Substitutions in a minibinder against a DUF6922 domain-containing protein

The target is a DUF6922 domain-containing protein from Candidatus Sungbacteria.

Target sequence: METSMRVASLPEFFRPILWSYDMRQIDIWRDKKTIIVQSLNYGDLEHWQWLVRTYGREEIKKLLAEIPITEFRPRVRRLIMLIFGIEVFSHASRSTH

Starting binder sequence: MTEAQRRRIEKVESLIEFAEELIRELPKKGLSEEDERELRRILKRQKRRLKRTLRALKKIFSQ

Predicted complex (target, then binder):
Amino acid sequence: METSMRVASLPEFFRPILWSYDMRQIDIWRDKKTIIVQSLNYGDLEHWQWLVRTYGREEIKKLLAEIPITEFRPRVRRLIMLIFGIEVFSHASRSTH
Amino acid sequence: MTEAQRRRIEKVESLIEFAEELIRELPKKGLSEEDERELRRILKRQKRRLKRTLRALKKIFSQ
């Protein structure tokens, strides 16, 4: 971590959704994409609140624009639209009626 | 009440506030009526669970 920001450890409530990772080895800034994808696919309000507080909505929106919508479960896609806005998906047409 | 107990209650209260924020933002996101209704149901269910947890913690920690 090259920034002046303090390094924070990942809270223990992430363990169930990061079961295949060694939480002692996770860097919340380096591994940001993984944490976001796992939290949105498998987490709940507690995980989502932590994401918004830690990274900010704008940074998360920028990352989501680079991730194919198929990386997210269908139910999750609507939650992403709510939390971060409709325009975050790069390939989907937004024809509304 | 201990400091750890207070922090636990405050965390649950903060999560309820976050759920309420998302519910307030729902009508502003341009979602279909069906999607809005479904997300509202999901968020209200999570908020109800959190409120039950909060009541239980306050009862236990106040004794």
């Amino acid at each position: 971590m090259e920034t002046s920001m303090r390094v924070a450890s990942l809270p223990e409530f992430f363990r169930p959704i990061l079961w295949s990772y060694d939480m002692r080895q996770i860097d919340i800034w380096r591994d940001k994409k993984t944490i976001i994808v796992q939290s949105l696919n498998y987490g709940d309000l507690e995980h989502w609140q932590w994401l918004v507080r830690t990274y900010g909505r704008e940074e998360i929106k920028k990352l989501l624009a680079e991730i194919p919508i198929t990386e997210f479960r269908p139910r999750v896609r609507r939650l992403i639209m709510l939390i971060f806005g409709i325009e975050v998906f790069s390939h989907a047409s937004r024809s509304t009626h | 009440m201990t400091e750890a107990q207070r922090r636990r209650i405050e965390k649950v209260e903060s999560l309820i506030e976050f759920a309420e924020e998302l519910i307030r933002e729902l009508p502003k996101k341009g979602l279909s009526e069906e999607d809005e209704r479904e997300l509202r149901r999901i968020l209200k269910r999570q908020k109800r669970r959190l409120k039950r947890t909060l009541r239980a913690l306050k009862k236990i920690f106040s004794q």

All structures and binding outcomes here are computed predictions, with no measured affinities behind them.

1. The starting binder is the first working design, against which mutants are compared. L15K and L39K replace binder Leu15, which lies against target Glu46 and Gln49 from the first helix, and Leu39, which meets target Arg78, Leu79 and Leu82 from the second. The mutant is a far poorer predicted binder and cannot be placed reliably on the target. Burying charged side chains where leucines sat is probably costly, particularly beside the positive target Arg78.

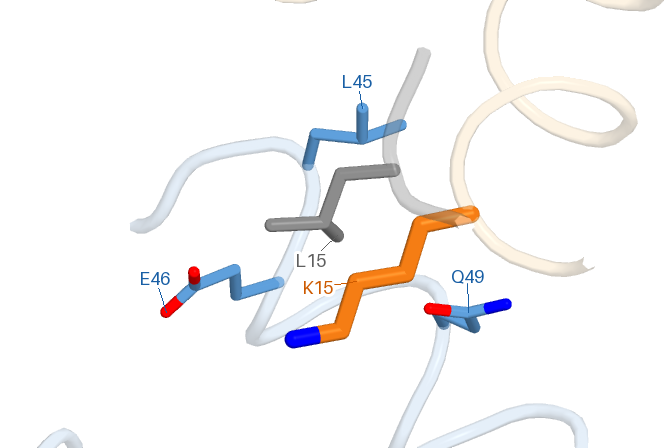
L15K is shown with the old side chain in gray, the new one in orange, and target Leu45, Glu46 and Gln49 in blue. Here and below, any dashes link polar atoms that lie close in one sampled model; the text goes by what most predictions agree on, which may be fewer bonds.

2. S14N and F18I both fall in the first helix. Binder Ser14 hydrogen-bonds to target Gln49 and Arg53, while Phe18 rests against target Leu45, Trp48 and Gln49. The pair makes a far poorer predicted binder, with no dependable binding geometry. Isoleucine may cover less surface than the flat ring, and asparagine may not reproduce the serine's hydrogen bonds.

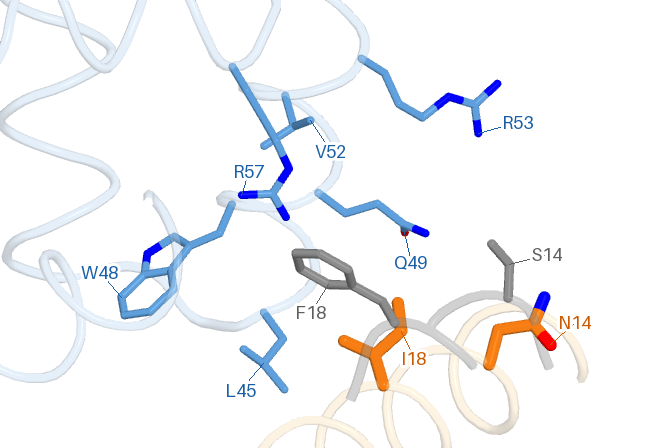
F18I and S14N are shown near target Leu45, Trp48, Gln49 and Arg53.

3. L22M and K29F alter the later part of the first helix, where binder Leu22 touches target Ile83 and Lys29 touches target Leu82. This mutant is a much poorer predicted binder, and its placement is uncertain. Both new residues are nonpolar and should suit these neighbours, so the contacts do not explain the loss.

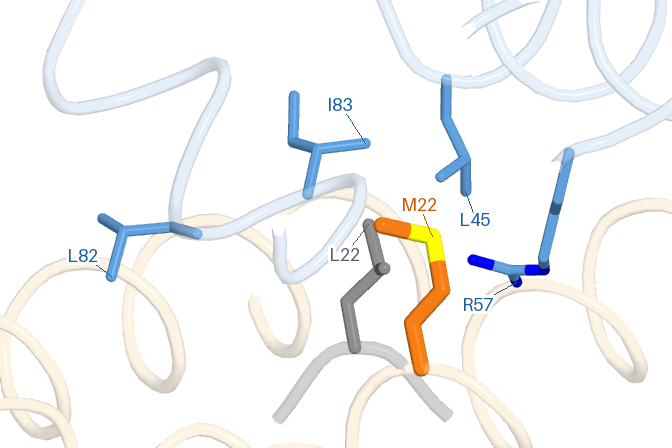
L22M is shown near target Leu82 and Ile83.

4. L39V and Q46L change the second helix. Binder Leu39 contacts target Arg78, Leu79 and Leu82, and Gln46 lies against target Leu45 and hydrogen-bonds to its backbone. The result is a poorer predicted binder. Val39 keeps Leu79 and Leu82 but no longer reaches Arg78, and Leu46 touches Leu45 without the hydrogen bond. Elsewhere, binder Ala19 loses target Leu45, while binder Glu38 gains a salt bridge to target Arg78. The new bridge apparently cannot offset the thinner packing and lost polar contact.

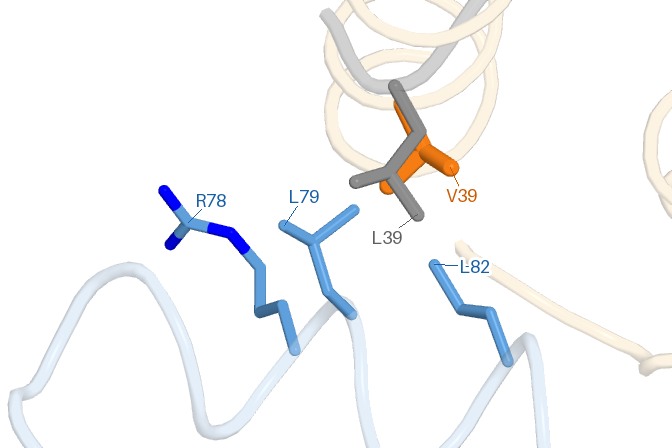
L39V is shown with target Arg78, Leu79 and Leu82.

5. L15Q and Q46M replace binder Leu15, next to target Glu46 and Gln49, and binder Gln46, which bonds to the backbone of target Leu45. The mutant is a far poorer predicted binder, without a well-defined complex. Glutamine makes position 15 polar and methionine cannot donate the hydrogen bond at 46; either could be responsible.

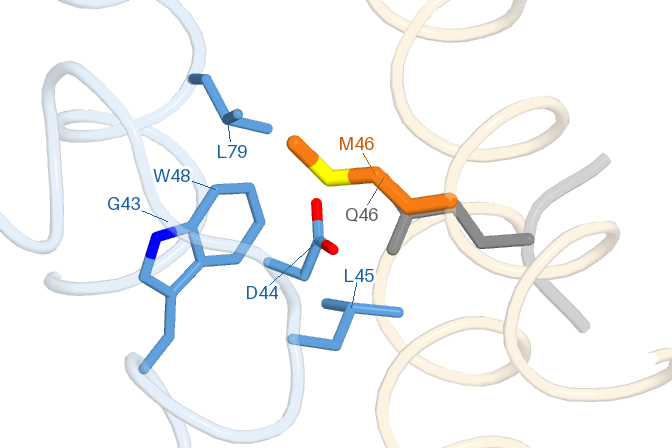
Q46M is shown near target Asp44, Leu45 and Trp48.

6. L15S and E25A shorten binder Leu15, which covers target Glu46 and Gln49, and Glu25, which only grazes target Leu82. Together they give a much poorer predicted binder. Ser15 hydrogen-bonds to target Gln49, including a backbone bond, and Ala25 remains marginal. Binder Lys11 also loses its contact and salt bridge with target Glu46. Hydrogen bonds seem a poor exchange for the leucine's bulk, although alanine may contribute to the loss.

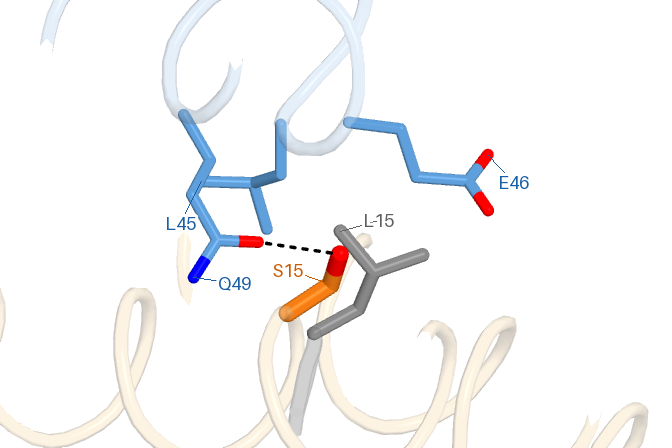
L15S is shown with target Leu45, Glu46 and Gln49.

7. L15S is next paired with F18N. Binder Leu15 and Phe18, a helical turn apart, together cover target Leu45, Glu46, Trp48 and Gln49. This is a far poorer predicted binder, for which no reliable arrangement emerges. Two smaller polar residues probably remove much of the first helix's hydrophobic face.

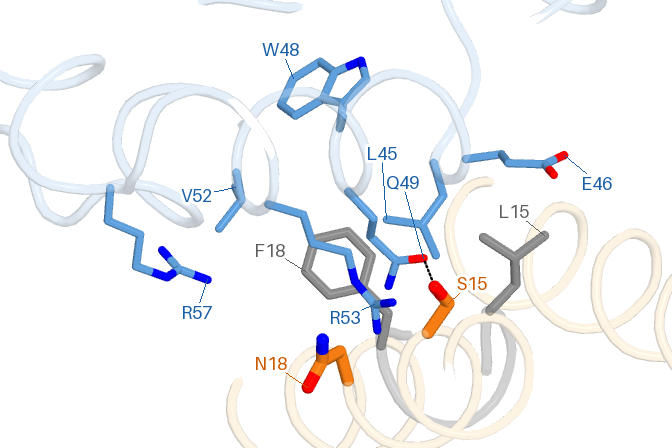
F18N and L15S are shown near target Leu45, Glu46, Trp48 and Gln49.

8. K11V and D35Y act at opposite ends of the interface. Binder Lys11 forms a salt bridge with target Glu46, and Asp35, in the second helix, forms one with target Arg78. The mutant is a much poorer predicted binder and has no settled position on the target. Neither new residue can form a salt bridge, which may explain the loss, though their separate effects are unknown.

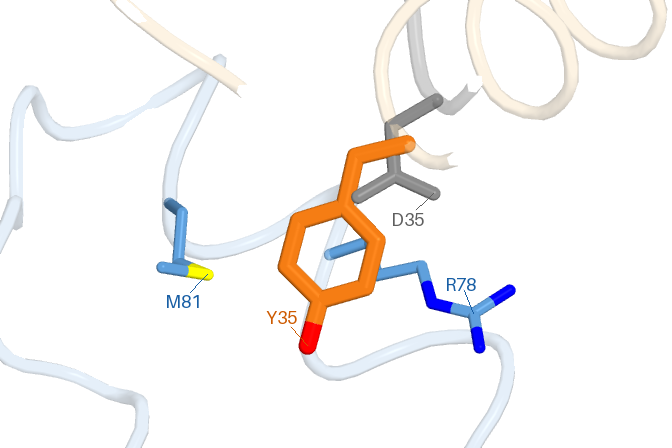
D35Y is shown near target Arg78 and Met81.

9. L15Q and D35Y combine changes to binder Leu15, beside target Glu46 and Gln49, and Asp35, the partner of target Arg78. Again the outcome is a far poorer predicted binder with uncertain placement. Losing both nonpolar packing and a charge pair plausibly loosens both helices.

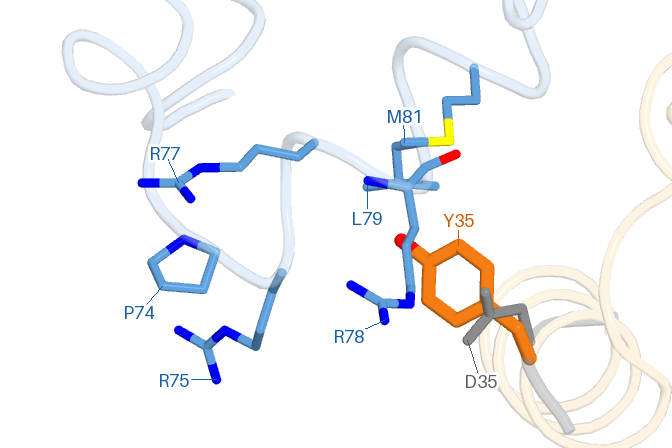
D35Y is laid onto the working design's pose, near target Arg75, Arg78 and Met81.

10. K11F and K29Q replace two lysines of the first helix: binder Lys11, paired with target Glu46, and Lys29, against target Leu82. The mutant is a better predicted binder and becomes the working design. Phe11 gives up the salt bridge and meets target Phe13, while Gln29 stays on Leu82. Binder Glu38 gains a salt bridge to target Arg78, binder Gln46 adds contact and a hydrogen bond with target Asp44, and binder Ser14 loses its bond to target Arg53. The aromatic pairing may offer reach and surface that valine lacked, but neither substitution can be credited alone.

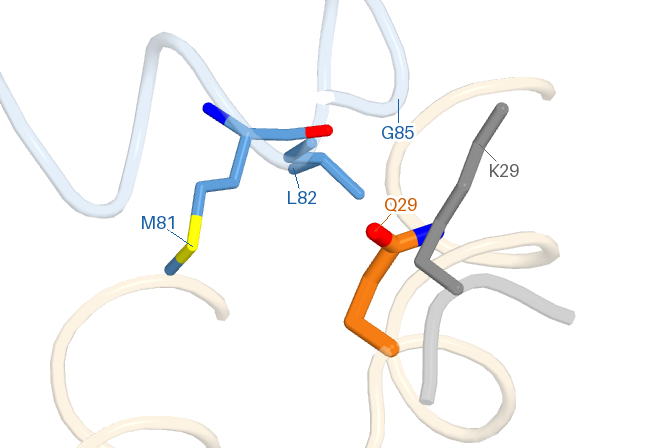
K29Q is shown with target Met81, Leu82 and Gly85.

11. L31F and Q46R are made in this new background. Binder Leu31, in the loop between the helices, now has no stable target contact. Binder Gln46 touches target Asp44, Leu45 and Trp48, hydrogen-bonding to Asp44 and the Leu45 backbone. The combination is a better predicted binder, and both substitutions are carried forward. Phe31 nestles against target Arg78, Met81 and Leu82. Arg46 keeps only Asp44, now through a salt bridge, and binder Arg49 loses a bridge to target Glu46. The larger ring and the complementary charge could each account for the gain.

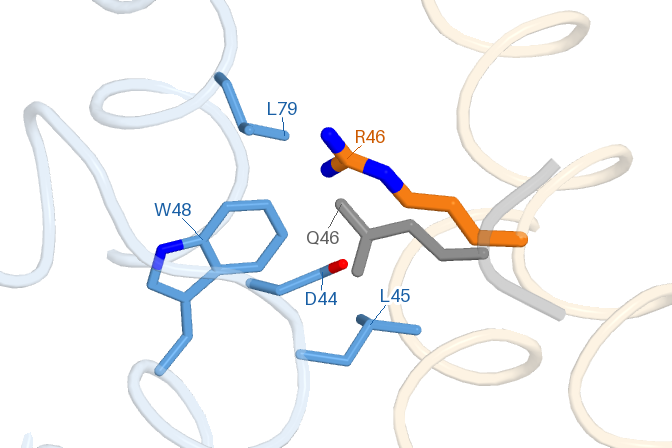
Q46R is shown with target Asp44, Leu45 and Trp48.

12. L22F and D35E enlarge binder Leu22, which contacts target Leu82 and Ile83, and Asp35, which is salt-bridged to target Arg78. This mutant is a poorer predicted binder than the working design. Phe22 and Glu35 keep the same partners and the salt bridge, so the contacts offer no explanation. Extra bulk or flexibility may worsen the fit.

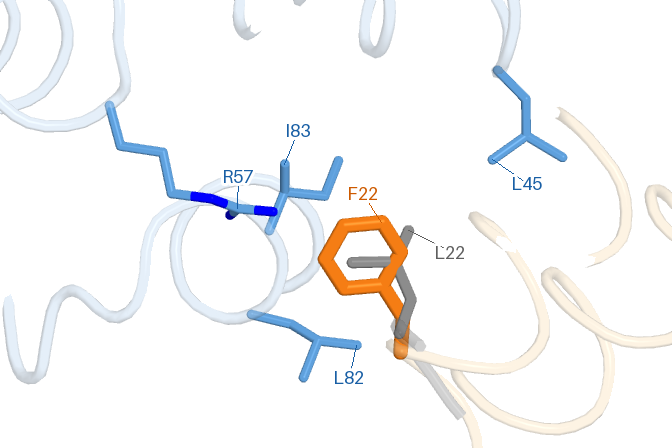
L22F is shown with target Leu82 and Ile83.

13. L22K and L39K replace binder Leu22, against target Leu82 and Ile83, and Leu39, against target Arg78 and Leu79. They yield a far poorer predicted binder whose complex is ill-defined. Both lysines would bring positive charge to a largely hydrophobic patch that already includes an arginine.

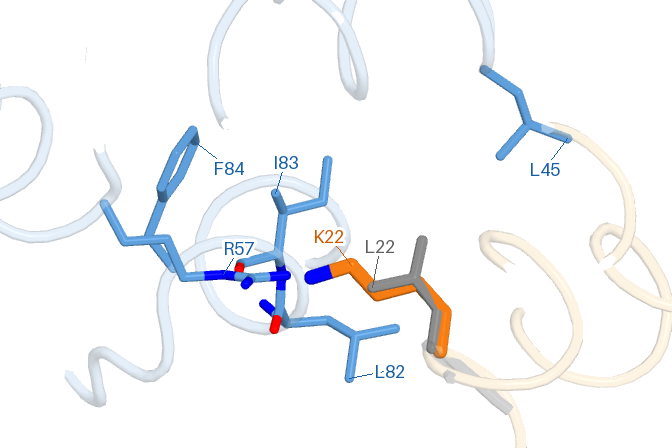
L22K is laid onto the working design's pose, near target Leu82, Ile83 and Phe84.

14. F18N and F31M remove the rings of binder Phe18, on target Leu45, Trp48 and Gln49, and Phe31, on target Arg78, Met81 and Leu82. The mutant is a much poorer predicted binder and finds no trustworthy orientation. Asparagine probably cannot replace the nonpolar surface at 18, and flexible methionine may fill the loop site less well.

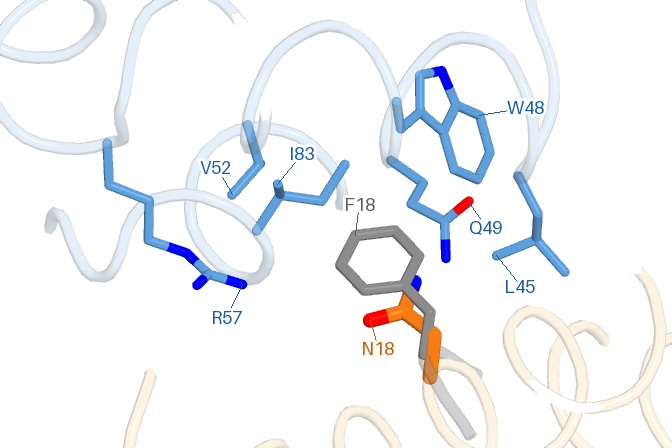
F18N is laid onto the working design's pose, near target Leu45, Trp48 and Gln49.

15. L15N and F18Y change binder Leu15, now touching target Leu45, Glu46 and Gln49, and Phe18, touching target Leu45, Trp48 and Gln49. A far poorer predicted binder results, with no reliable placement. Tyrosine keeps the ring, but its effect cannot be separated from that of another polar residue at 15, a recurring feature of poorer mutants.

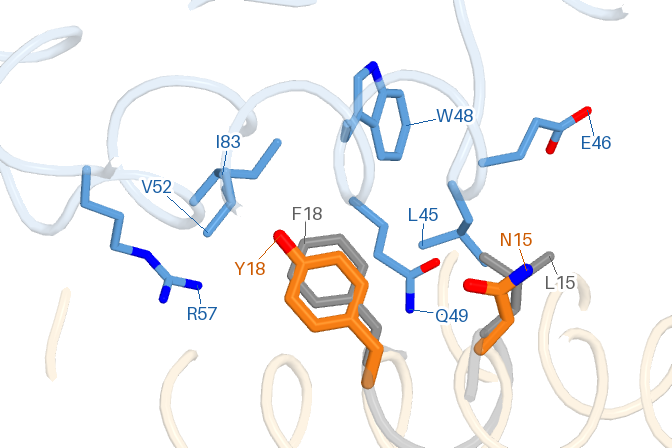
F18Y and L15N are laid onto the working design's pose, near target Leu45, Glu46, Trp48 and Gln49.

16. F18P and F31I replace binder Phe18, beside target Leu45, Trp48 and Gln49, and Phe31, beside target Arg78, Met81 and Leu82. This too is a far poorer predicted binder, with an uncertain binding mode. Both rings' contacts are put at risk, and proline, which lacks a backbone NH, probably distorts the first helix.

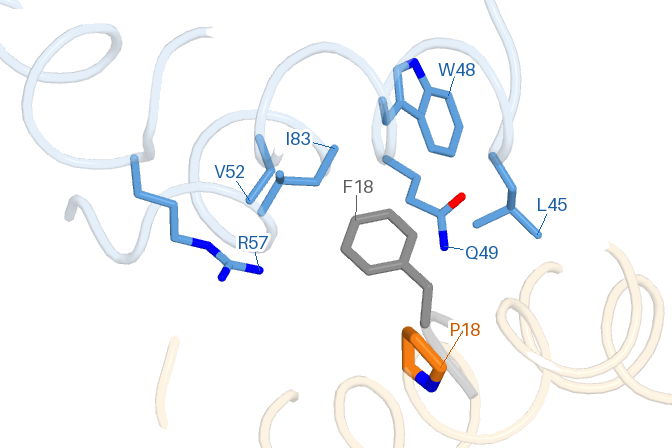
F18P is laid onto the working design's pose, near target Leu45, Trp48 and Gln49.

The best design overall is mutant 11, which carries K11F, K29Q, L31F and Q46R. It is a far better predicted binder than the starting design, with a confidently modelled interface.

Final binder sequence: MTEAQRRRIEFVESLIEFAEELIRELPKQGFSEEDERELRRILKRRKRRLKRTLRALKKIFSQ

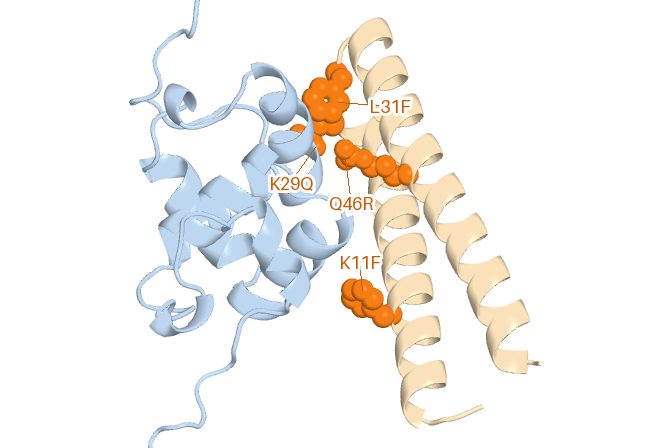
The final complex shows the target in pale blue, the binder in pale orange, and side chains that differ from the start as orange spheres.

The predictions favor nonpolar cover for two helical patches on this target. Binder Leu15, Phe18 and Ala19 serve the patch around target Leu45, Trp48 and Gln49. Binder Leu22, Leu26, Phe31 and Leu39 serve the one formed by target Arg78, Leu79, Met81, Leu82 and Ile83. At the edge, binder Phe11 meets target Phe13.

Around this core, the predictions favor matched charges: binder Asp35 and Glu38 for target Arg78, binder Glu21 for target Arg57, and binder Arg46 for target Asp44. Neutral polar residues add hydrogen bonds, binder Ser14 to target Gln49 and binder Gln29 to the backbone of target Ile86.

The changes to avoid are polar residues at binder position 15, replacement of Phe18, lysine at 22 or 39, and loss of the acid at 35. Even conservative changes at 22, 35 and 39 appear only in poorer predicted binders. Because every mutant carries two substitutions, each single-position preference remains an inference.